Side-chain replacements in an antibody Fv against a BolA/IbaG family protein

The target, a BolA/IbaG family iron-sulfur metabolism protein from Pseudomonadota: MIADEMQERLRELQPSRLEIIDESEGHRGHGGWREGGETHFRIVIASPQFAGLGRVAQHRLVHRTLGDIVPRIHALALELAES

The starting Fv: VH: DVQLQESGPSLVKPSQTLSLTCSVTGDSSSSLALSWIRKFPGNRLEYMGYVNVLDRALYNPSLKSRISITRDTSKNQYYLDLNSVTTEDTATYYCANMPLKYWGQGTLVTVSA VL: DIVLTQSPATLSVTPGNSVSLSCRASQSINNNLHWYQQKSHESPRLLIKYASESVSGIPSRFRGRGRGTRFRLSINSVETEDFGMYFCQQFSKFPSTFGGGTKLEIK

The two are predicted to dock like this:
Amino acid sequence: MIADEMQERLRELQPSRLEIIDESEGHRGHGGWREGGETHFRIVIASPQFAGLGRVAQHRLVHRTLGDIVPRIHALALELAES
Amino acid sequence: DVQLQESGPSLVKPSQTLSLTCSVTGDSSSSLALSWIRKFPGNRLEYMGYVNVLDRALYNPSLKSRISITRDTSKNQYYLDLNSVTTEDTATYYCANMPLKYWGQGTLVTVSA
Amino acid sequence: DIVLTQSPATLSVTPGNSVSLSCRASQSINNNLHWYQQKSHESPRLLIKYASESVSGIPSRFRGRGRGTRFRLSINSVETEDFGMYFCQQFSKFPSTFGGGTKLEIK
Repeated sequence: MIADEMQERLRELQPSRLEIIDESEGHRGHGGWREGGETHFRIVIASPQFAGLGRVAQHRLVHRTLGDIVPRIHALALELAES
Repeated sequence: DVQLQESGPSLVKPSQTLSLTCSVTGDSSSSLALSWIRKFPGNRLEYMGYVNVLDRALYNPSLKSRISITRDTSKNQYYLDLNSVTTEDTATYYCANMPLKYWGQGTLVTVSA
Repeated sequence: DIVLTQSPATLSVTPGNSVSLSCRASQSINNNLHWYQQKSHESPRLLIKYASESVSGIPSRFRGRGRGTRFRLSINSVETEDFGMYFCQQFSKFPSTFGGGTKLEIK
């Protein structure tokens, strides 16, 4: 599953909080939606790697860490938690 | 796999600066977040601080005014500087990646007059 | 800082028997706890991540459990190479902290 792959990748950031939510059903009938899910994700994450970074840099770090998973999904929402 | 190796002096005099280098080799060694940890006589471990992949560092408050952690990405090296050392800084010093999965072998630093 | 209390301080065991080591946190750390082994003159070795997750290359006889403030490391059928020090580490709140360790020794 893509969510399991995301979790494995994001563990390299040693997150103290990590939730990966498949929100695909809520986007049924919209662009990029596919039957079977795994098209729209929301990630809640807190990591020591975020220390001293602005929000833009934190987003870039998460996207870089996910790497080639990102083009395999349609949409990704990030929630950068404090802990 | 990633390999880490600490280097630097084994003896430092009180009031001087302890300076150590961590050299990183192996696959995917670029862009590591790196931590320094020390183990005191008596087996107590202390997390000293880290530098992340964007060159931002965070230090244990117990060391904040004395510690600096930096890196040189062109050499894949990370540096620990600890100022104004006392005999209570005698410990084995380790570098390790952020998840603390890969550790260097450790280097004993003795602070003695 | 979050204090981790490990018990017992020393645990004597005959090879082949099973043991369980305790780590207690002074406040909830959810599952943000790692277990390490350290033998004499060696670096710490990661055994269990996130309280219960396996680590590649670690024998399956090592298992972790717990959440919140109480955590345990189990070693089923202890082998002679398992003797040494065991540490827990929390990373829920900076600075990260370690427990005082449990020494596993031959009975």

The site spans a helix bearing R11 and E12, the following Q14, P15 and S16, and a second patch around P48, Q49 and L53. Binder residues are labelled VH or VL, unlabelled residues are the target's, and numbering is sequential along each chain. Every structure and binding outcome here comes from computation, with nothing measured. Each variant is built on and compared with the baseline, the best design so far.

Q: VH A33 grazes Q49, VH N52 hydrogen-bonds to its backbone, and VL Y50 lies against R11 and P15. What follows from VH A to Y at position 33, VH N to F at position 52 and VL Y to W at position 50?

A: The variant is expected to be a weaker binder. It cannot be placed reliably on the target. Three larger rings may crowd the interface, but their effects cannot be separated.

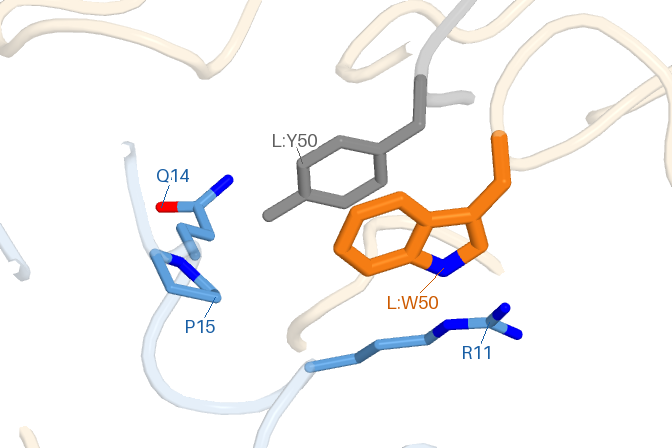
VL Y to W at position 50 beside R11, Q14 and P15, with the old side chain gray, the new one orange and target residues blue. Only one of the repeated predictions is pictured each time, with dashes for its possible hydrogen bonds; the text counts only contacts that most of the models share.

Q: VL F91, in CDR-L3, rests against Q14. What does F to L at position 91 do?

A: The modelled interaction gets weaker. No dependable pose emerges, so perhaps the broad ring helps seat Q14 in this design.

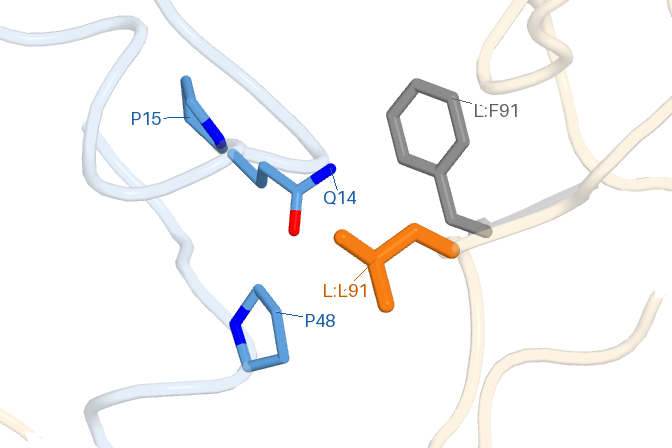
VL F to L at position 91, with Q14, P15 and P48.

Q: VH M98, in CDR-H3, packs against P48 and Q49. How does M to G at position 98 fare?

A: Predicted binding is about unchanged, and the baseline stays. Glycine only brushes E12, Q14 and Q49, suggesting that the methionine's packing adds little overall.

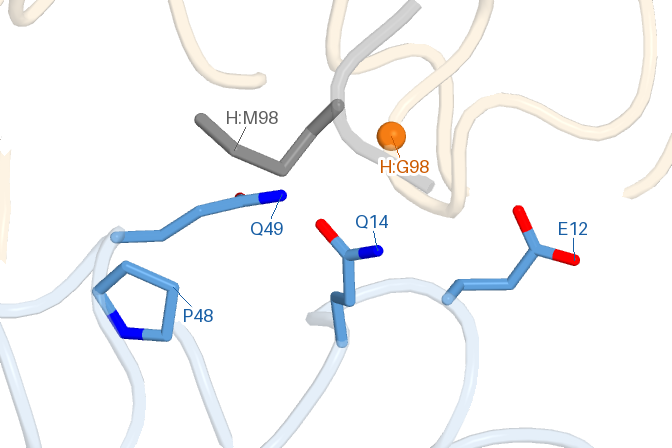
VH M to G at position 98, with E12, Q14, P48 and Q49.

Q: VH P99 lightly touches R11, E12 and Q14. What about P to S at position 99?

A: This is a predicted gain and becomes the baseline. Serine hydrogen-bonds to E12 through both side chain and backbone, and to Q14 through its backbone. VH N97 also engages E12, though VL H34 loses its bond to Q14. Proline has neither a backbone NH nor a hydroxyl, so serine probably suits this polar patch better.

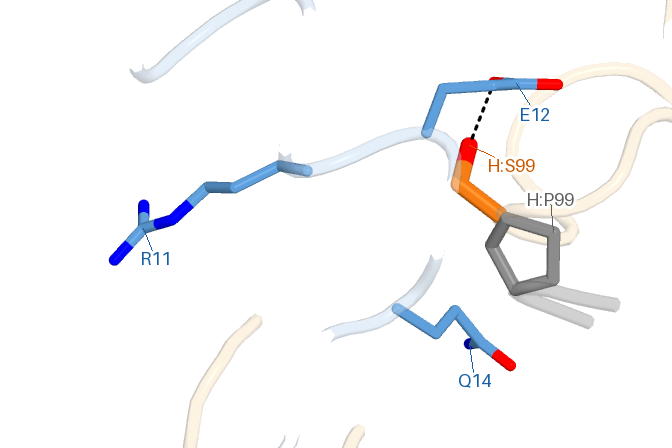
VH P to S at position 99, with R11, E12 and Q14.

Q: With VH S99 in place, VL F91 still contacts Q14. What does F to L at position 91 do now?

A: The result is a predicted loss. Leucine reaches Q14, but VH S99 loses its backbone bond to E12 and VH L58 leaves A51. The smaller side chain may change how the Fv sits.

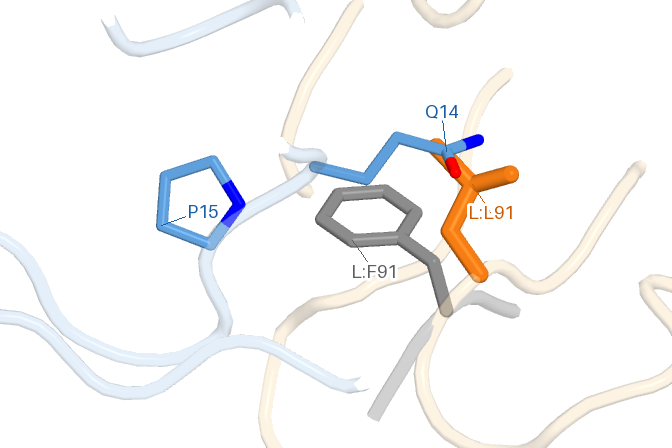
VL F to L at position 91, with Q14 and P15.

Q: VL E53, in CDR-L2, forms a salt bridge with R11. What comes of E to W at position 53?

A: A weaker binder is expected. Tryptophan finds no lasting contact, and VH S99 loses its backbone bonds to E12 and Q14. A bulky, uncharged ring seems poorly matched to this polar edge.

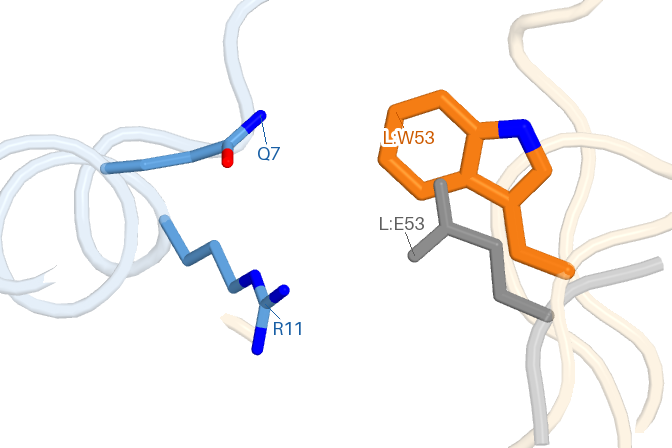
VL E to W at position 53, with Q7 and R11.

Q: VH A33 grazes E12, VH M98 contacts E12 and Q49, and VL F91 meets Q14. What happens with VH A to G at position 33, VH M to G at position 98 and VL F to L at position 91?

A: The modelled interaction gets stronger, and all three replacements enter the baseline. The pose shifts: the VH G98 backbone bonds to E12 and Q14, VH Y47 to Q14, and VH N52 to Q49, while VL L91 stays against Q14. Removing bulk may let the loops approach more closely. Two of these replacements did not help alone, so context seems to matter, and none can take sole credit.

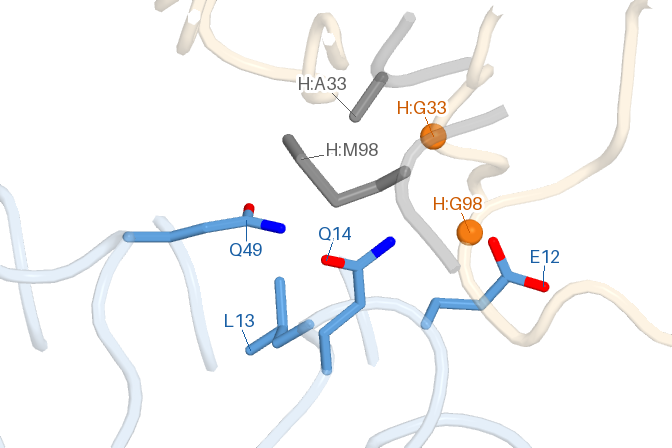
VH M to G at position 98 and A to G at position 33, with E12, L13, Q14 and Q49.

Q: VH S30 has no regular target contact, VH N52 bonds to Q49 and touches L61, and VL E53 pairs with R11. How do VH S to G at position 30, VH N to D at position 52 and VL E to Q at position 53 fare?

A: Together they give a predicted loss. VH G30 stays clear of the target, VH D52 only skims Q49 and L61, and VL Q53 skims Q7. A new salt bridge from VH K101 to E8 apparently cannot offset the lost polar pairings.

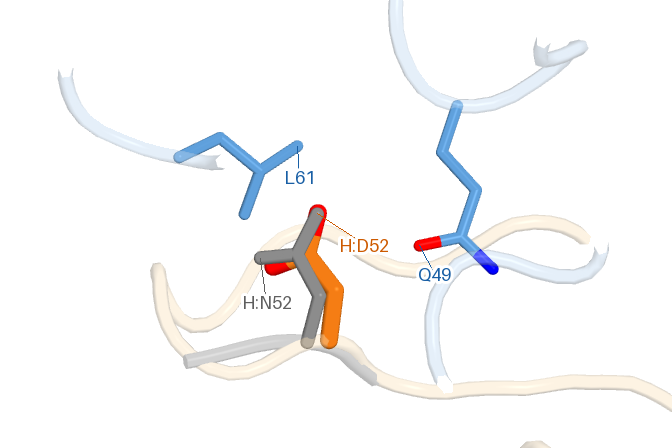
VH N to D at position 52, with Q49 and L61.

Q: VH L58 lies against P48 and Q49, VH S99 against R11, and VL L91 against Q14. What follows from VH L to F at position 58, VH S to G at position 99 and VL L to R at position 91?

A: The variant is expected to be a much weaker binder. VH F58 keeps Q49, but VH G99 and VL R91 make only glancing contacts. Lost packing and a positive charge near R11 are plausible causes.

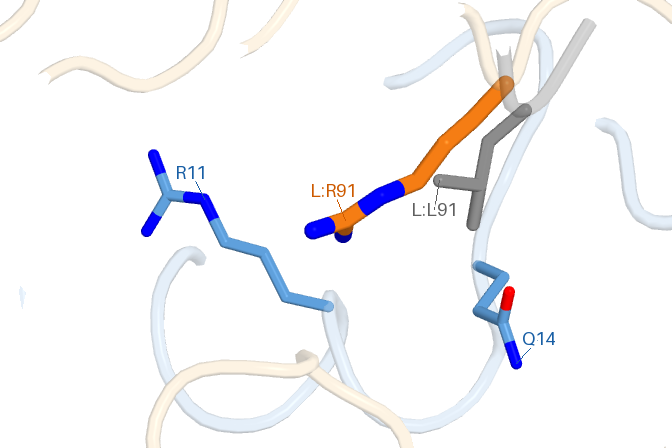
VL L to R at position 91, with R11 and Q14.

Q: The VH G98 backbone bonds to E12 and Q14. What does G to F at position 98 do?

A: The modelled interaction weakens. The ring packs against L13 and Q49, but the pose moves and those backbone bonds vanish, along with the bonds from VH Y47 to Q14 and VH N52 to Q49. The baseline pose probably has no room for a ring here.

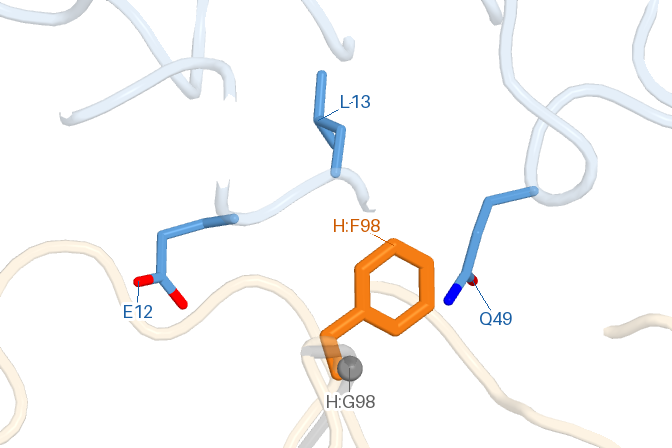
VH G to F at position 98, with E12, L13 and Q49, the old binder laid onto the new pose.

Q: VL S96, in CDR-L3, makes no persistent contact with the target. What about S to A at position 96?

A: A stronger binder is expected, and VL A96 is carried forward. Alanine makes no steady contact either, so the effect is presumably indirect and the contacts do not explain it. Elsewhere, the VH S99 backbone bonds to R11 and VH K101 pairs with E8, while the salt bridge from VL E53 to R11 is lost.

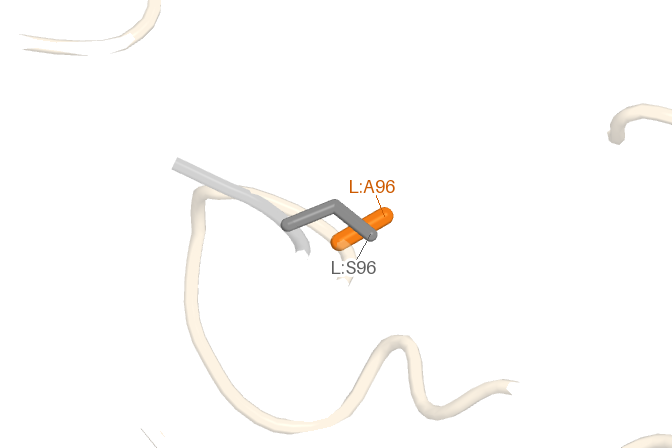
VL S to A at position 96, with no target residue near enough to draw.

Q: VH G33 grazes E12, VH G98 bonds to E12 and Q14, and VL L91 packs against Q14. What comes of VH G to N at position 33, VH G to N at position 98 and VL L to Q at position 91?

A: The outcome is a predicted loss. Both asparagines bond to E12, and VH N33 also bonds to T65, but VL Q91 hardly meets Q14 and VH L32 leaves E12. The added hydrogen bonds may not repay the lost packing and the cost of burying polar groups.

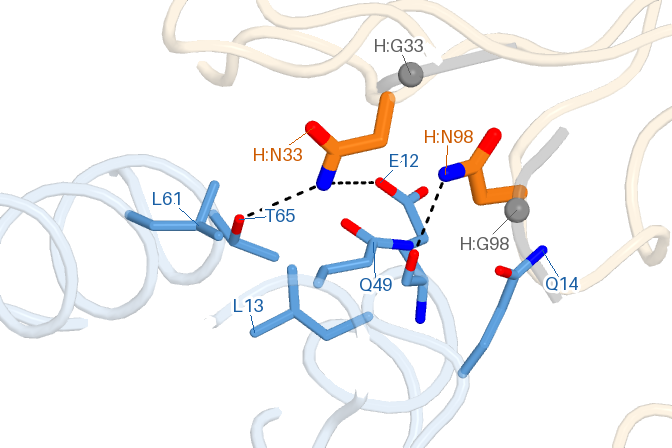
VH G to N at positions 98 and 33, with E12, L13, Q14, Q49, L61 and T65.

Q: VH S31 bonds to the R64 backbone, VH Y50 contacts E12 and Q49, VH L58 touches P48, and VL Y50 covers Q7 and R11. What happens with VH S to G at position 31, VH Y to Q at position 50, VH L to F at position 58 and VL Y to L at position 50?

A: The modelled interaction gets stronger, and all four join the baseline. VH Q50 bonds to Q49, VH F58 packs against it, and VH R56 gains bonds to the Q49 and A51 backbones. VL L50 keeps Q7, while VH G31 makes only faint contacts. A closer fit around Q49 may be responsible, though no replacement is isolated.

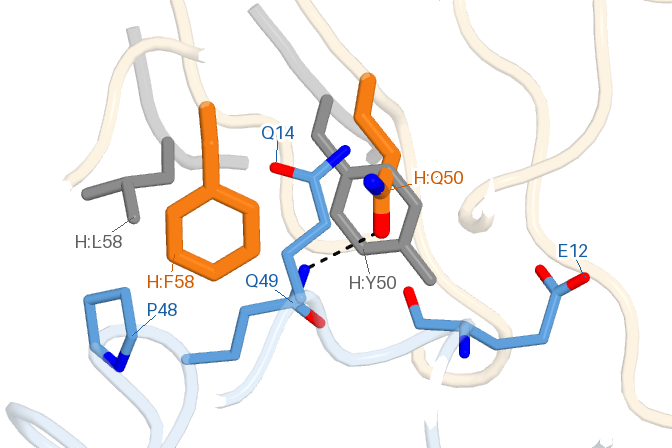
VH Y to Q at position 50 and L to F at position 58, with E12, Q14, P48 and Q49.

Q: VL L91 still rests against Q14. What does L to R at position 91 do on its own?

A: The variant is expected to be a weaker binder. Arginine merely brushes Q14, P15 and S16, and VL K49 and VL L50 lose Q7. A long, charged side chain seems a poor substitute for nonpolar packing here.

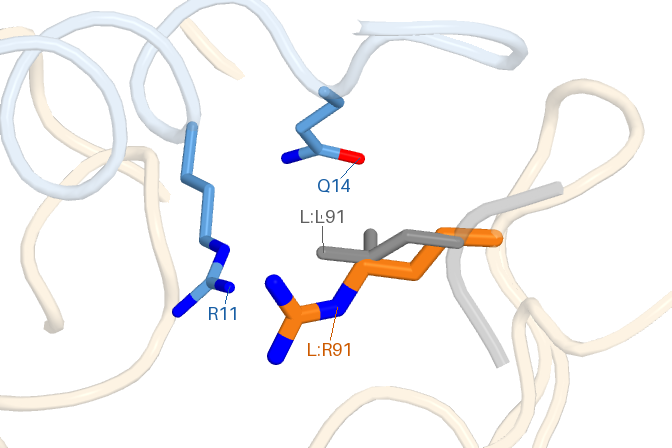
VL L to R at position 91, with R11 and Q14.

Q: The VH G33 backbone now bonds to E12. How does G to R at position 33 fare?

A: It brings a large predicted loss. Arginine forms a salt bridge with E12, but VH L32, VH N97 and VH G98 all lose contacts with that residue. Its bulk probably disrupts the snug fit around the glutamate.

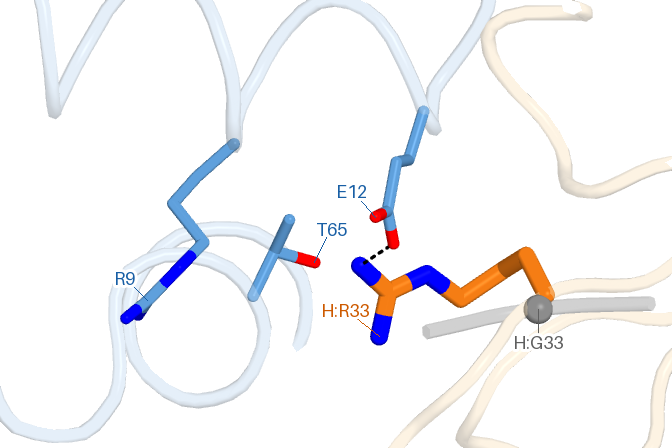
VH G to R at position 33, with R9, E12 and T65.

Q: VH L32 and VH N97 contact E12, VH V53 skims L61, R64 and T65, and VH S99 bonds to R11. What follows from VH L to I at position 32, V to H at position 53, N to L at position 97 and S to P at position 99?

A: The modelled interaction gets far weaker, and no trustworthy pose remains. Leucine and proline remove hydrogen-bond donors facing E12 and R11, a likely cause, though any of the four could contribute.

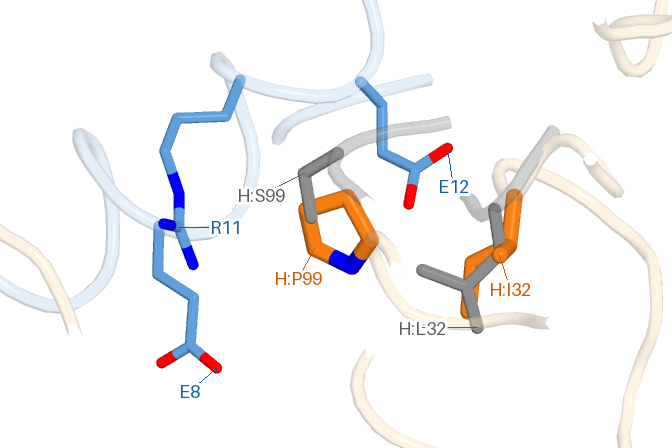
VH S to P at position 99 and L to I at position 32, with E8, R11 and E12.

The best design carries VH G31, G33, Q50, F58, G98 and S99, and VL L50, L91 and A96. Its interface is confidently modelled, and it is expected to be a much stronger binder than the start.

Its sequence: VH: DVQLQESGPSLVKPSQTLSLTCSVTGDSSSGLGLSWIRKFPGNRLEYMGQVNVLDRAFYNPSLKSRISITRDTSKNQYYLDLNSVTTEDTATYYCANGSLKYWGQGTLVTVSA VL: DIVLTQSPATLSVTPGNSVSLSCRASQSINNNLHWYQQKSHESPRLLIKLASESVSGIPSRFRGRGRGTRFRLSINSVETEDFGMYFCQQLSKFPATFGGGTKLEIK

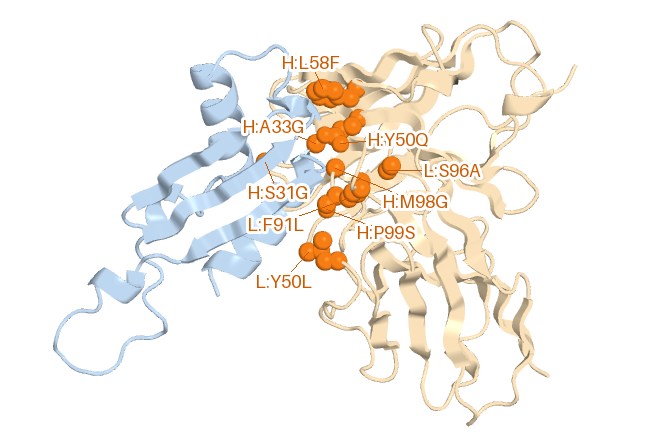
The final complex, with the target pale blue, the binder pale orange and side chains that differ from the start as orange spheres.

The predictions favor a binder that closely surrounds E12, Q14 and Q49. Around E12 and R11, they favor glycine at VH positions 33 and 98, leaving room for backbone hydrogen bonds, with small polar side chains at VH N97 and VH S99 and packing from VH L32. Q14 takes a hydrogen bond from VH Y47 and a nonpolar neighbor at VL position 91, where the choice of leucine or phenylalanine depends on context. Q49 is met by the amides of VH Q50 and VH N52, the ring of VH F58 and a bond from VH R56. At the edge, VH K101 pairs with E8 and VL E53 bonds to Q7.

The predictions disfavor bulky replacements for the glycines at VH positions 33 and 98, proline at VH position 99, arginine at VL position 91 and tryptophan at VL position 53. A new salt bridge or hydrogen bond appears to be of little use when it displaces the contacts around it.